# Designing a minibinder against an oxetanocin A resistance protein

## The target and its site

The target is an oxetanocin A resistance protein from Rhodobacterales, possibly a single domain of it. Its binding site consists of two helical stretches and their adjoining loops, which a 75-residue minibinder faces with its first two helices. No binder here has been made or assayed, so all structures and binding effects are predictions.

Target sequence: MIPSLEEDCSRCAALCCLSLAFDRGEDFAFDKPAGTPCPNLRGHACGIHDRLRPEGFAGCVRYSCGGAGQRVVQEIFAGQSWRDDPALVAPMMEAFRGMRAVQDCLALLSAAAGLPLEHRDRETLDQLTATLMPEALDFDAVRFFPGSDREAEIGSFVKSLRRYVRR

Starting binder: QSARELAEQEREEIIEEIRRFLELLAENGGLPSTSPEGFRELAPLAAFIFPELGDEAEIEAIVSAQIEAFRRRRQ

This is the structural model for those sequences.
Amino acid sequence: MIPSLEEDCSRCAALCCLSLAFDRGEDFAFDKPAGTPCPNLRGHACGIHDRLRPEGFAGCVRYSCGGAGQRVVQEIFAGQSWRDDPALVAPMMEAFRGMRAVQDCLALLSAAAGLPLEHRDRETLDQLTATLMPEALDFDAVRFFPGSDREAEIGSFVKSLRRYVRR
Amino acid sequence: QSARELAEQEREEIIEEIRRFLELLAENGGLPSTSPEGFRELAPLAAFIFPELGDEAEIEAIVSAQIEAFRRRRQ
């Protein structure tokens, strides 16, 4: 089953609100270092979600994890949260960074599937997509995915598909 | 021969490539919703395949304009 590319924050542990650094300005009303939970959090939900833009958090309105948050929590950490076990802050942030890169690749492959792919390219797309499925990824595979040969392979494959639009 | 004119010519060529990309998707049933949400699905691919434009906001504007043109053609 192909993971969703849309965030589902009801199945996440507010990993973006933990992981993102804020620089005070047009996008965020205050400075926040990465790894420090946002003061606006109430449990695992943003307490000002319905008022983000007028409260000075346009950056949060535009941000999407691409579904990485729920994948980390549900697939890698079995529903656990750093709020219940502070030792999980560092590993959950590491997995979130890696899963962001995984979901970026999945989004590229998903969009590329809409091209009129020849049989060999369709096979390659399906094979690469399979390597990003929940059953193919454990904690190490996710945290080491950024900069991996697999990430580069997916990028090169997707770039090669430009030939379909240059005909 | 001005550098500005050459850059504008290259930009127009890339815009035409994006148009053909969207046409391929539409012809093969792969064009998602022509709403702003559908744009979100295409913009990362377009930015990745057409890096010459360099700016995500510029790519978003180009992709949105081409999607809107597709809506008008289908009516």
């Amino acid at each position: 089953m192909i993971p969703s590319l849309e965030e589902d924050c009801s199945r996440c542990a507010a990993l973006c609100c933990l992981s993102l650094a804020f620089d005070r300005g047009e996008d965020f009303a205050f400075d926040k270092p990465a790894g420090t939970p946002c003061p606006n959090l109430r449990g695992h939900a943003c307490g000002i979600h319905d008022r983000l833009r007028p409260e000075g958090f346009a950056g949060c309105v535009r941000y999407s994890c691409g579904g990485a948050g729920q994948r980390v929590v549900q697939e890698i950490f079995a529903g656990q949260s750093w709020r219940d076990d502070p030792a999980l802050v560092a590993p959950m942030m590491e997995a979130f960074r890696g899963m962001r890169a995984v979901q970026d690749c999945l989004a590229l492959l998903s969009a590329a599937a809409g091209l009129p792919l020849e049989h060999r390219d369709r096979e390659t797309l399906d094979q690469l997509t399979a390597t990003l499925m929940p059953e193919a990824l454990d904690f190490d595979a996710v945290r080491f995915f950024p900069g991996s040969d697999r990430e580069a392979e997916i990028g090169s494959f997707v770039k090669s598909l430009r030939r379909y639009v240059r005909r | 021969q001005s550098a500005r004119e050459l850059a504008e010519q290259e930009r127009e060529e890339i815009i035409e490539e994006i148009r053909r990309f969207l046409e391929l998707l539409a012809e093969n049933g792969g064009l998602p919703s022509t709403s702003p949400e559908g744009f979100r699905e295409l913009a990362p691919l377009a930015a990745f395949i057409f890096p010459e434009l360099g700016d995500e906001a510029e790519i978003e504007a180009i992709v949105s304009a081409q999607i809107e043109a597709f809506r008008r053609r289908r009516q």

On the target, one stretch runs from Ala107 to Pro116 and is largely nonpolar. The other, from Gly155 to Arg167, mixes hydrophobic and basic side chains. Every mutation is made in the binder, and each trial is compared with the current lead, initially the starting design.

## The two helices and the following loop

Trial 1 introduces Leu24→Tyr + Leu45→Met. In helix 1, Leu24 rests against target Pro116, Tyr164 and Val165, while Leu45 in helix 2 covers target Ala111 and Ala112. Predicted affinity turns out much lower, and no reliable binding arrangement emerges. The bulkier ring or the more flexible methionine may fit these surfaces poorly.

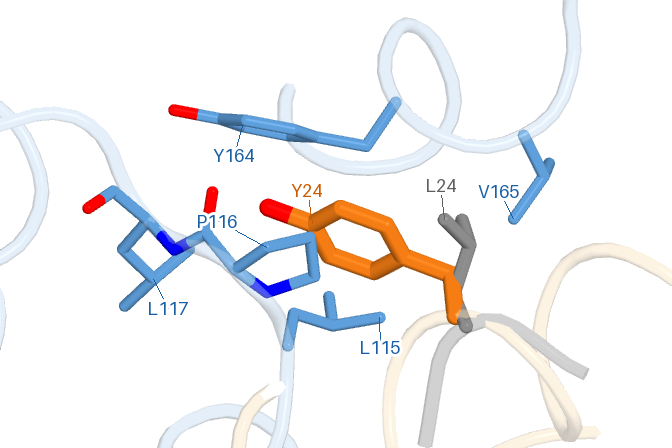
Leu24→Tyr laid onto the earlier pose near target Pro116, Tyr164 and Val165, with the old side chain gray, the new one orange and target residues blue. Throughout, dashed lines are the polar contacts of just the one model drawn; a bond that most other predictions lack is treated as absent in the text.

Trial 2 makes Phe48→Asp + Ile49→Asp + Phe50→Ser. Phe48, in helix 2, lies among target Leu108, Gly155, Val158 and Lys159. Ile49 touches target Arg162 and hydrogen-bonds to it through the backbone, and Phe50, in the following loop, meets target Arg162 and Val165. With these in place, the target is predicted to be engaged far less well, and placement is uncertain. The added negative charge probably cannot make up for the lost hydrophobic surface.

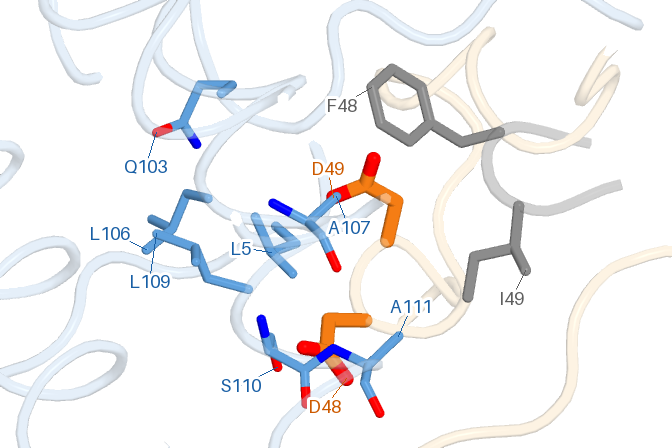
Phe48→Asp + Ile49→Asp laid onto the earlier pose, with target Leu5, Ala107, Ser110 and Ala111.

Trial 3 tests Ile49→Gln alone, at the contact with target Arg162. In the model, this change seems to hurt badly, leaving no dependable pose. Glutamine could still make the backbone hydrogen bond, so the loss probably reflects isoleucine's nonpolar shape.

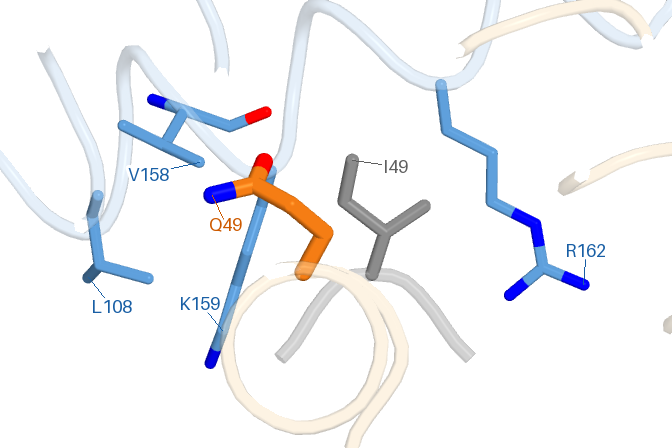
Ile49→Gln laid onto the earlier pose, beside target Val158, Lys159 and Arg162.

Trial 4 pairs Glu41→Asp + Phe48→Trp in helix 2, where Glu41 grazes target Ala111 and Phe48 sits between target Leu108 and Lys159. By the calculations, the pair appears roughly neutral, and the lead stands. Asp41 only brushes target Leu5 and Ala111. Trp48 keeps the old contacts and adds a hydrogen bond to the backbone of target Gly155, suggesting room for a larger ring.

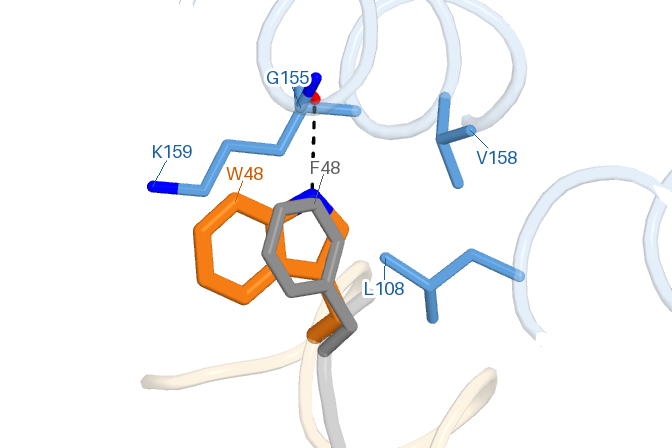
Phe48→Trp among target Leu108, Gly155, Val158 and Lys159.

Trial 5 combines Glu17→Gln + Arg20→Phe + Ile49→Asp. In helix 1, Glu17 forms salt bridges with target Arg162 and Arg166, and Arg20 skims target Val165. Ile49 adjoins target Arg162. Of the two designs, the better predicted binder is the current lead, by far. The variant has no well-defined position. Glutamine cannot form salt bridges, but a polar residue at 49 might alone explain the result.

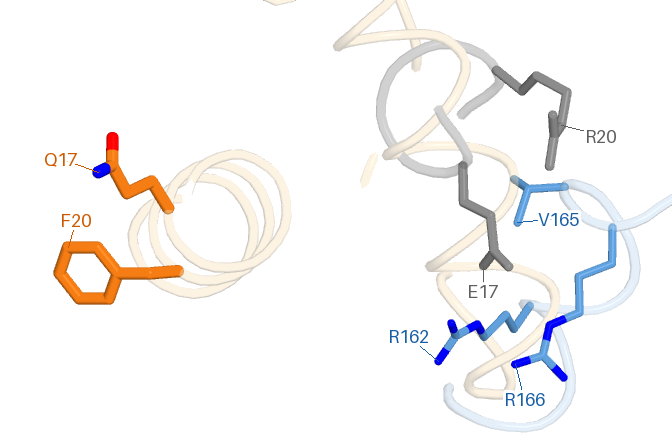
Arg20→Phe + Glu17→Gln laid onto the earlier pose, near target Arg162, Val165 and Arg166.

## The rim and centre of the interface

Trial 6 makes Gly29→Ala + Glu37→Gln, in helices 1 and 2 respectively. Neither original residue touches the target consistently. Predicted affinity turns out higher, and this variant becomes the current lead. Ala29 meets target Gly114, Gln37 meets target Glu6, and binder Asn28 gains hydrogen bonds to the backbone of target Gly114 and Leu115. Binder Leu24 trades target Val165 for Leu115. Alanine may steady the helix and glutamine may relieve repulsion from target Glu6, though their contributions cannot be separated.

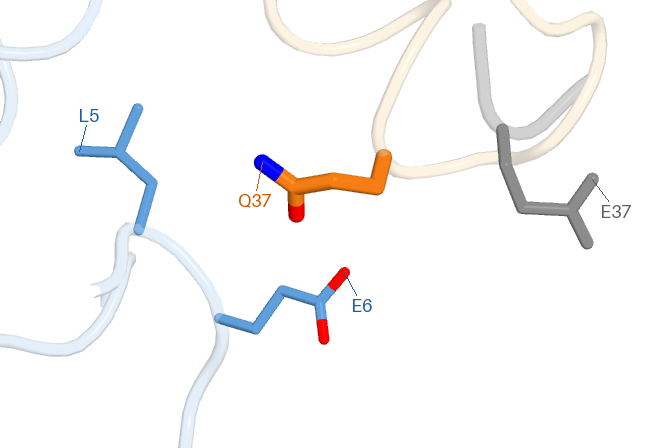
Glu37→Gln beside target Leu5 and Glu6.

Trial 7 introduces Phe48→Tyr + Ile49→Leu + Pro51→Leu. Phe48 occupies its usual site, Ile49 now touches target Val158 as well as Arg162, and the loop's Pro51 grazes that arginine. The modelled engagement is much worse than the lead's, with no trustworthy pose. If position 49 is responsible, hydrophobicity alone is not enough there.

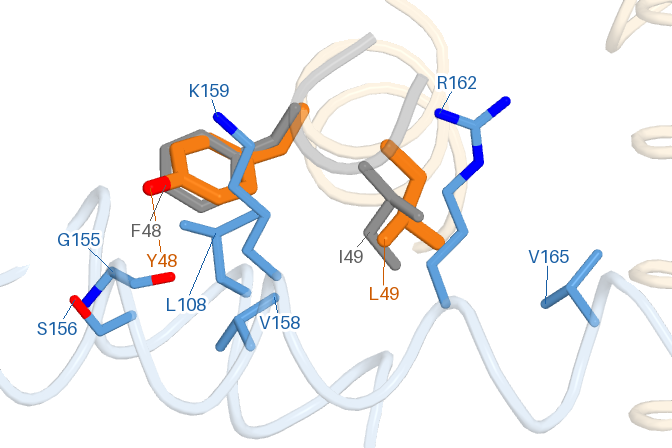
Phe48→Tyr + Ile49→Leu near target Leu108, Val158, Lys159 and Arg162.

Trial 8 makes Leu24→Ala + Leu45→Phe + Pro51→Asp. Leu24 lies against target Leu115, Pro116 and Tyr164, Leu45 against target Leu108, Ala111 and Ala112, and Pro51 lightly against target Arg162. The change seems to hurt predicted binding. Ala24 loses steady contact, and Phe45 exchanges target Leu108 for Val158. Target Lys159 gains a salt bridge with Asp51 and a hydrogen bond from the backbone of binder Phe48. These polar gains may not repay the packing lost at 24.

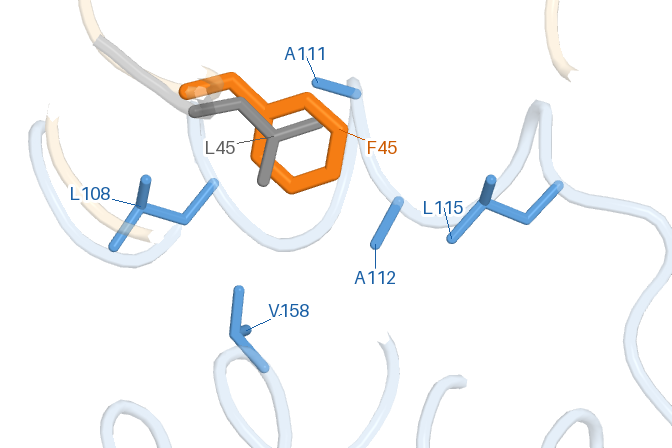
Leu45→Phe among target Leu108, Ala111, Ala112 and Val158.

Trial 9 pairs Leu24→Gln + Phe48→Tyr, altering the contacts around target Pro116 and Val158 respectively. The pair appears to compromise modelled binding severely, and no settled arrangement is found. Both mutations bring polar groups to largely nonpolar surfaces, a plausible cost.

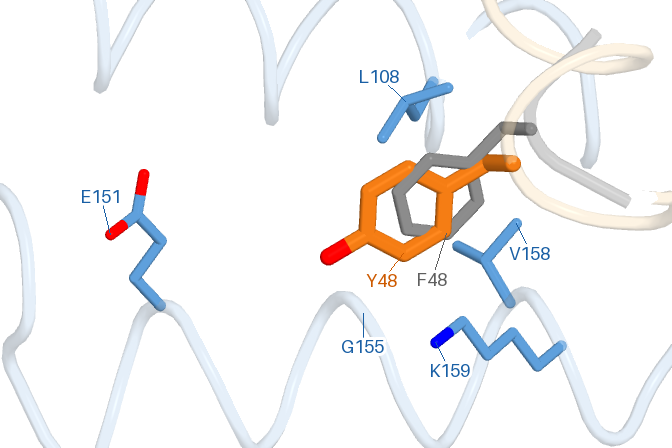
Phe48→Tyr near target Leu108, Gly155, Val158 and Lys159.

Trial 10 tests Asn28→Tyr + Ile49→Thr. Asn28, in helix 1, touches target Pro116 and hydrogen-bonds to the backbone just before it, while Ile49 lies on target Val158 and Arg162. The current lead is much the better predicted binder, and the variant cannot be placed reliably. Tyrosine lacks asparagine's compact amide, and threonine keeps isoleucine's branching with less nonpolar surface, so either could be responsible.

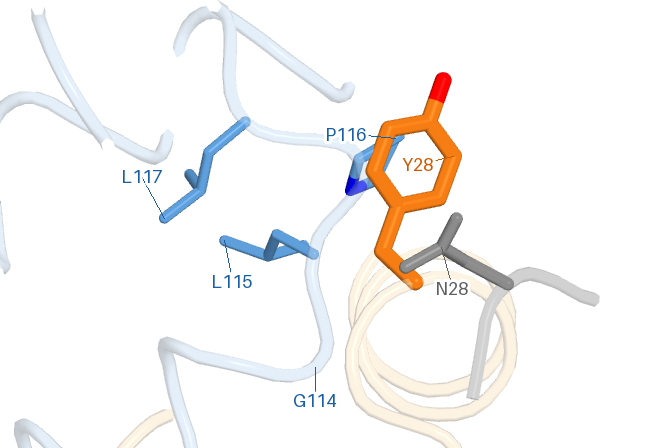
Asn28→Tyr laid onto the earlier pose, beside target Gly114, Leu115 and Pro116.

## The face of helix 1 and its neighbours

Trial 11 combines Arg20→Asp + Leu24→Trp + Ile49→Val. In the lead, Arg20 rests on target Val165, Leu24 on the patch around target Pro116, and Ile49 on target Val158 and Arg162. Predicted affinity turns out much lower, and the binder sits differently. Asp20 makes no lasting contact, Trp24 meets target Ala111, Leu115 and Val165, and Val49 moves to target Lys159. The altered side-chain sizes may be incompatible with the original fit.

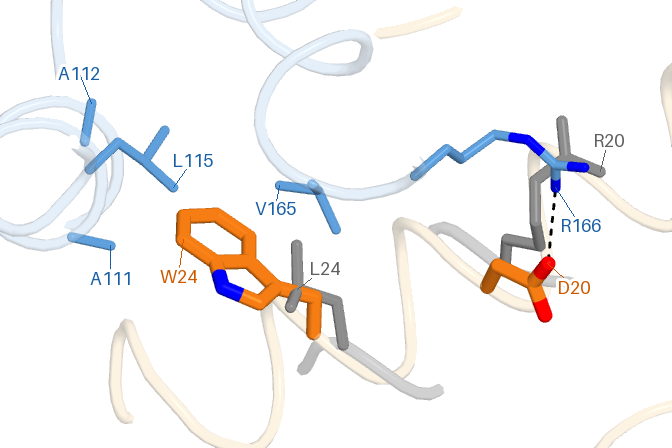
Leu24→Trp + Arg20→Asp, with the old binder laid onto the new pose, near target Ala111, Leu115, Val165 and Arg166.

Trial 12 makes Phe21→Ala + Phe48→Val. Phe21, in helix 1, spans target Leu115 and Val165, and Phe48 reaches from target Leu108 to Lys159. With both in place, the target is predicted to be held far less well. Ala21 loses contact, and Val48 no longer reaches target Gly155. The binder shifts, breaking Glu17's salt bridge to target Arg162 and moving Leu24 from target Leu115 and Pro116 to Val165. The small replacements probably leave too much space unfilled.

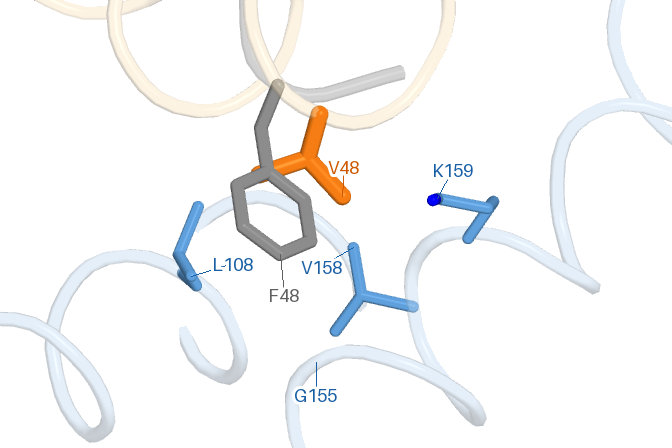
Phe48→Val among target Leu108, Gly155, Val158 and Lys159.

Trial 13 introduces Leu25→Asp + Ala29→Val in helix 1. Both original residues touch target Gly114, and Leu25 also meets target Leu115. The change seems to hurt greatly in the model, which yields no credible pose. Aspartate would put charge against a nonpolar surface, and valine may crowd the target's glycine.

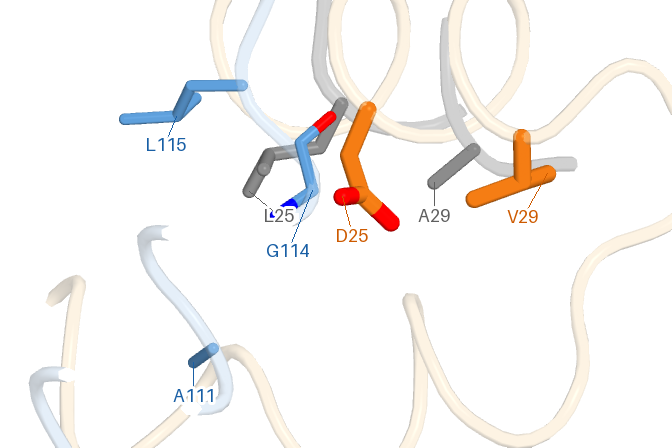
Leu25→Asp + Ala29→Val near target Ala111, Gly114 and Leu115.

Trial 14 pairs Leu24→Met + Phe48→Glu, again changing the residues over target Pro116 and Val158. Computed binding appears heavily compromised, and the binder's position is unresolved. Replacing a packed ring with a charge is the likelier cause, although methionine may contribute.

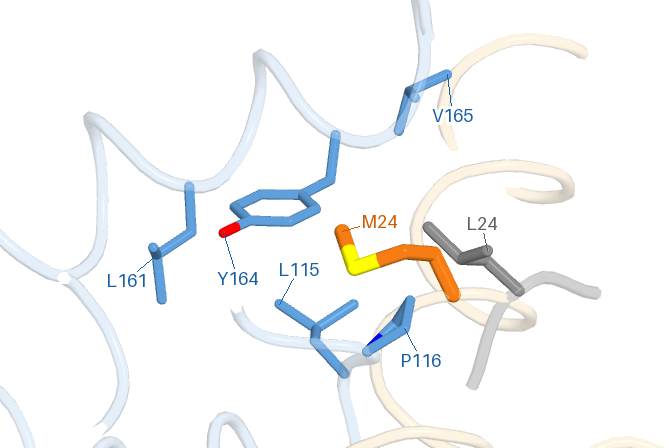
Leu24→Met laid onto the earlier pose, near target Leu115, Pro116, Tyr164 and Val165.

Trial 15 makes Leu25→Glu + Phe48→Tyr, at the contacts with target Gly114 and Leu115 and with the site around target Val158. The prediction strongly prefers the current lead. Both new residues keep their predecessors' partners, but binder Leu24 loses target Leu115 and Tyr164. Keeping a contact may count for little when it partly buries a carboxylate or hydroxyl.

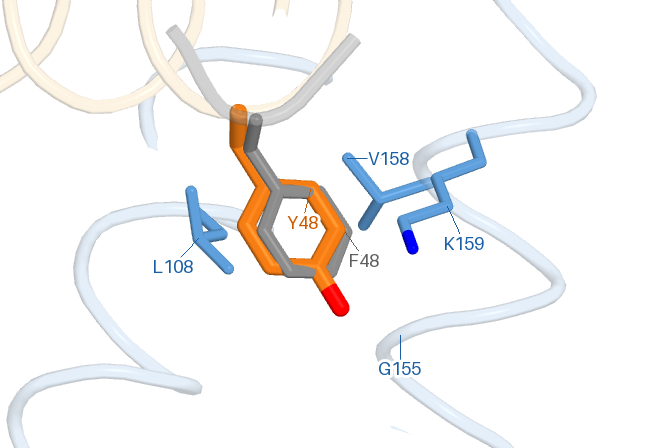
Phe48→Tyr among target Leu108, Gly155, Val158 and Lys159.

Trial 16 tests Leu24→Ala + Glu52→Ala. Leu24 covers target Leu115, Pro116 and Tyr164, and the loop's Glu52 forms a salt bridge with target Arg162. Predicted affinity turns out much lower, without a reliable arrangement. The drop exceeds that of trial 8, which also carried Ala24, hinting that the salt bridge matters, though the other mutations differ.

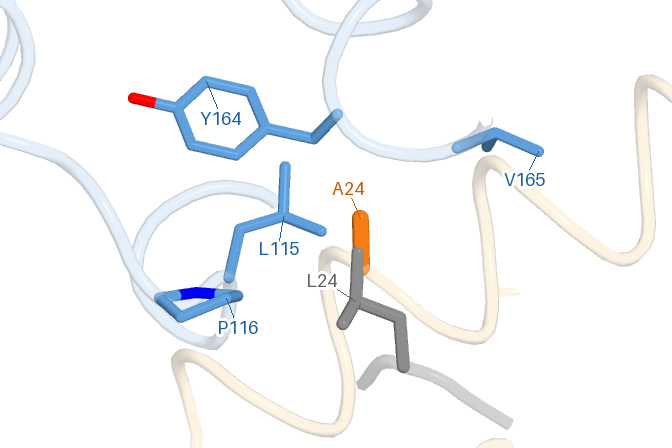
Leu24→Ala laid onto the earlier pose, near target Leu115, Pro116, Tyr164 and Val165.

Trial 17 makes Leu25→Ile alone, opposite target Gly114 and Leu115. With it in place, the target is predicted to be engaged better, and the variant becomes the current lead. Ile25 keeps the same partners, while binder Leu24 loses target Leu115. The contacts do not explain the gain, though isoleucine's branching may fit this surface more closely.

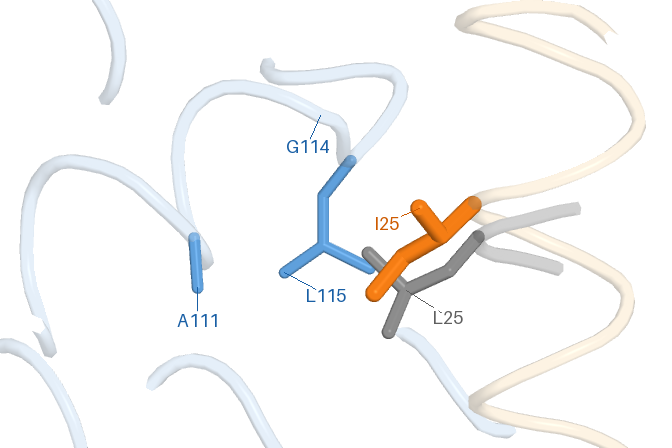
Leu25→Ile beside target Ala111, Gly114 and Leu115.

Trial 18 combines Phe21→Met + Pro44→Ala + Pro51→Ala. Phe21 spans target Leu115 and Val165, whereas Pro44, in helix 2, and Pro51 merely brush target Leu108 and Arg162 respectively. The change seems to help predicted binding, and the variant takes over as lead. Met21 retains only target Val165, Ala44 still grazes target Leu108, and Ala51 has no steady partner. Binder Leu24 regains target Leu115, Gln37 reaches target Leu5, and Glu41 hydrogen-bonds to target Ser110, although Leu45 loses target Leu108. Removing prolines or adding a flexible methionine may let the helices settle, but no single mutation can be credited.

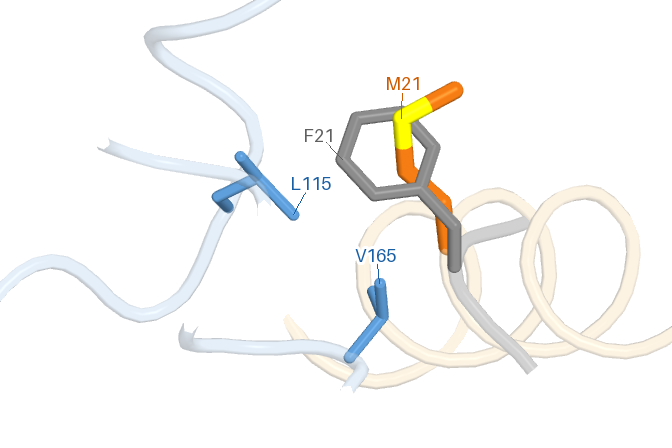
Phe21→Met near target Leu115 and Val165.

## The interface as a whole

The best design comes from trial 18 and carries Phe21→Met + Leu25→Ile + Gly29→Ala + Glu37→Gln + Pro44→Ala + Pro51→Ala. It is predicted to bind far better than the start, with a confidently modelled interface.

Final binder: QSARELAEQEREEIIEEIRRMLELIAENAGLPSTSPQGFRELAALAAFIFAELGDEAEIEAIVSAQIEAFRRRRQ

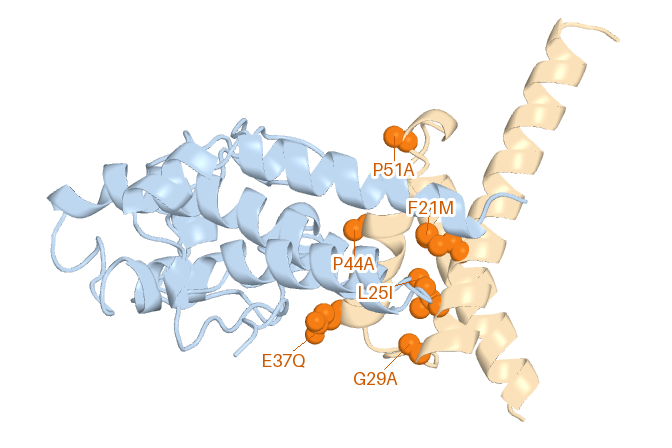
The final complex, with the target pale blue, the binder pale orange and side chains that differ from the start shown as orange spheres.

The predictions favor a closely fitted hydrophobic centre. In binder helix 1, this means methionine at 21 against target Val165, leucine at 24 over target Pro116, and isoleucine at 25 beside target Leu115. In helix 2 and the following loop, it means leucine at 45, phenylalanine or possibly tryptophan at 48, isoleucine at 49 and phenylalanine at 50. Only the isoleucine preferences at 25 and 49 rest on single mutations.

Around this centre, the favored design keeps glutamates at binder positions 17 and 52 for target Arg162, and asparagine at 28 for the backbone of target Gly114 and Leu115. It has small alanine at 29, neutral glutamine at 37 beside target Glu6, and alanines in place of prolines at 44 and 51. The predictions argue against replacing binder Leu24 or Ile49, placing acids at 25, or using small, acidic or tyrosine side chains at 48, although most of this evidence comes from combined mutations.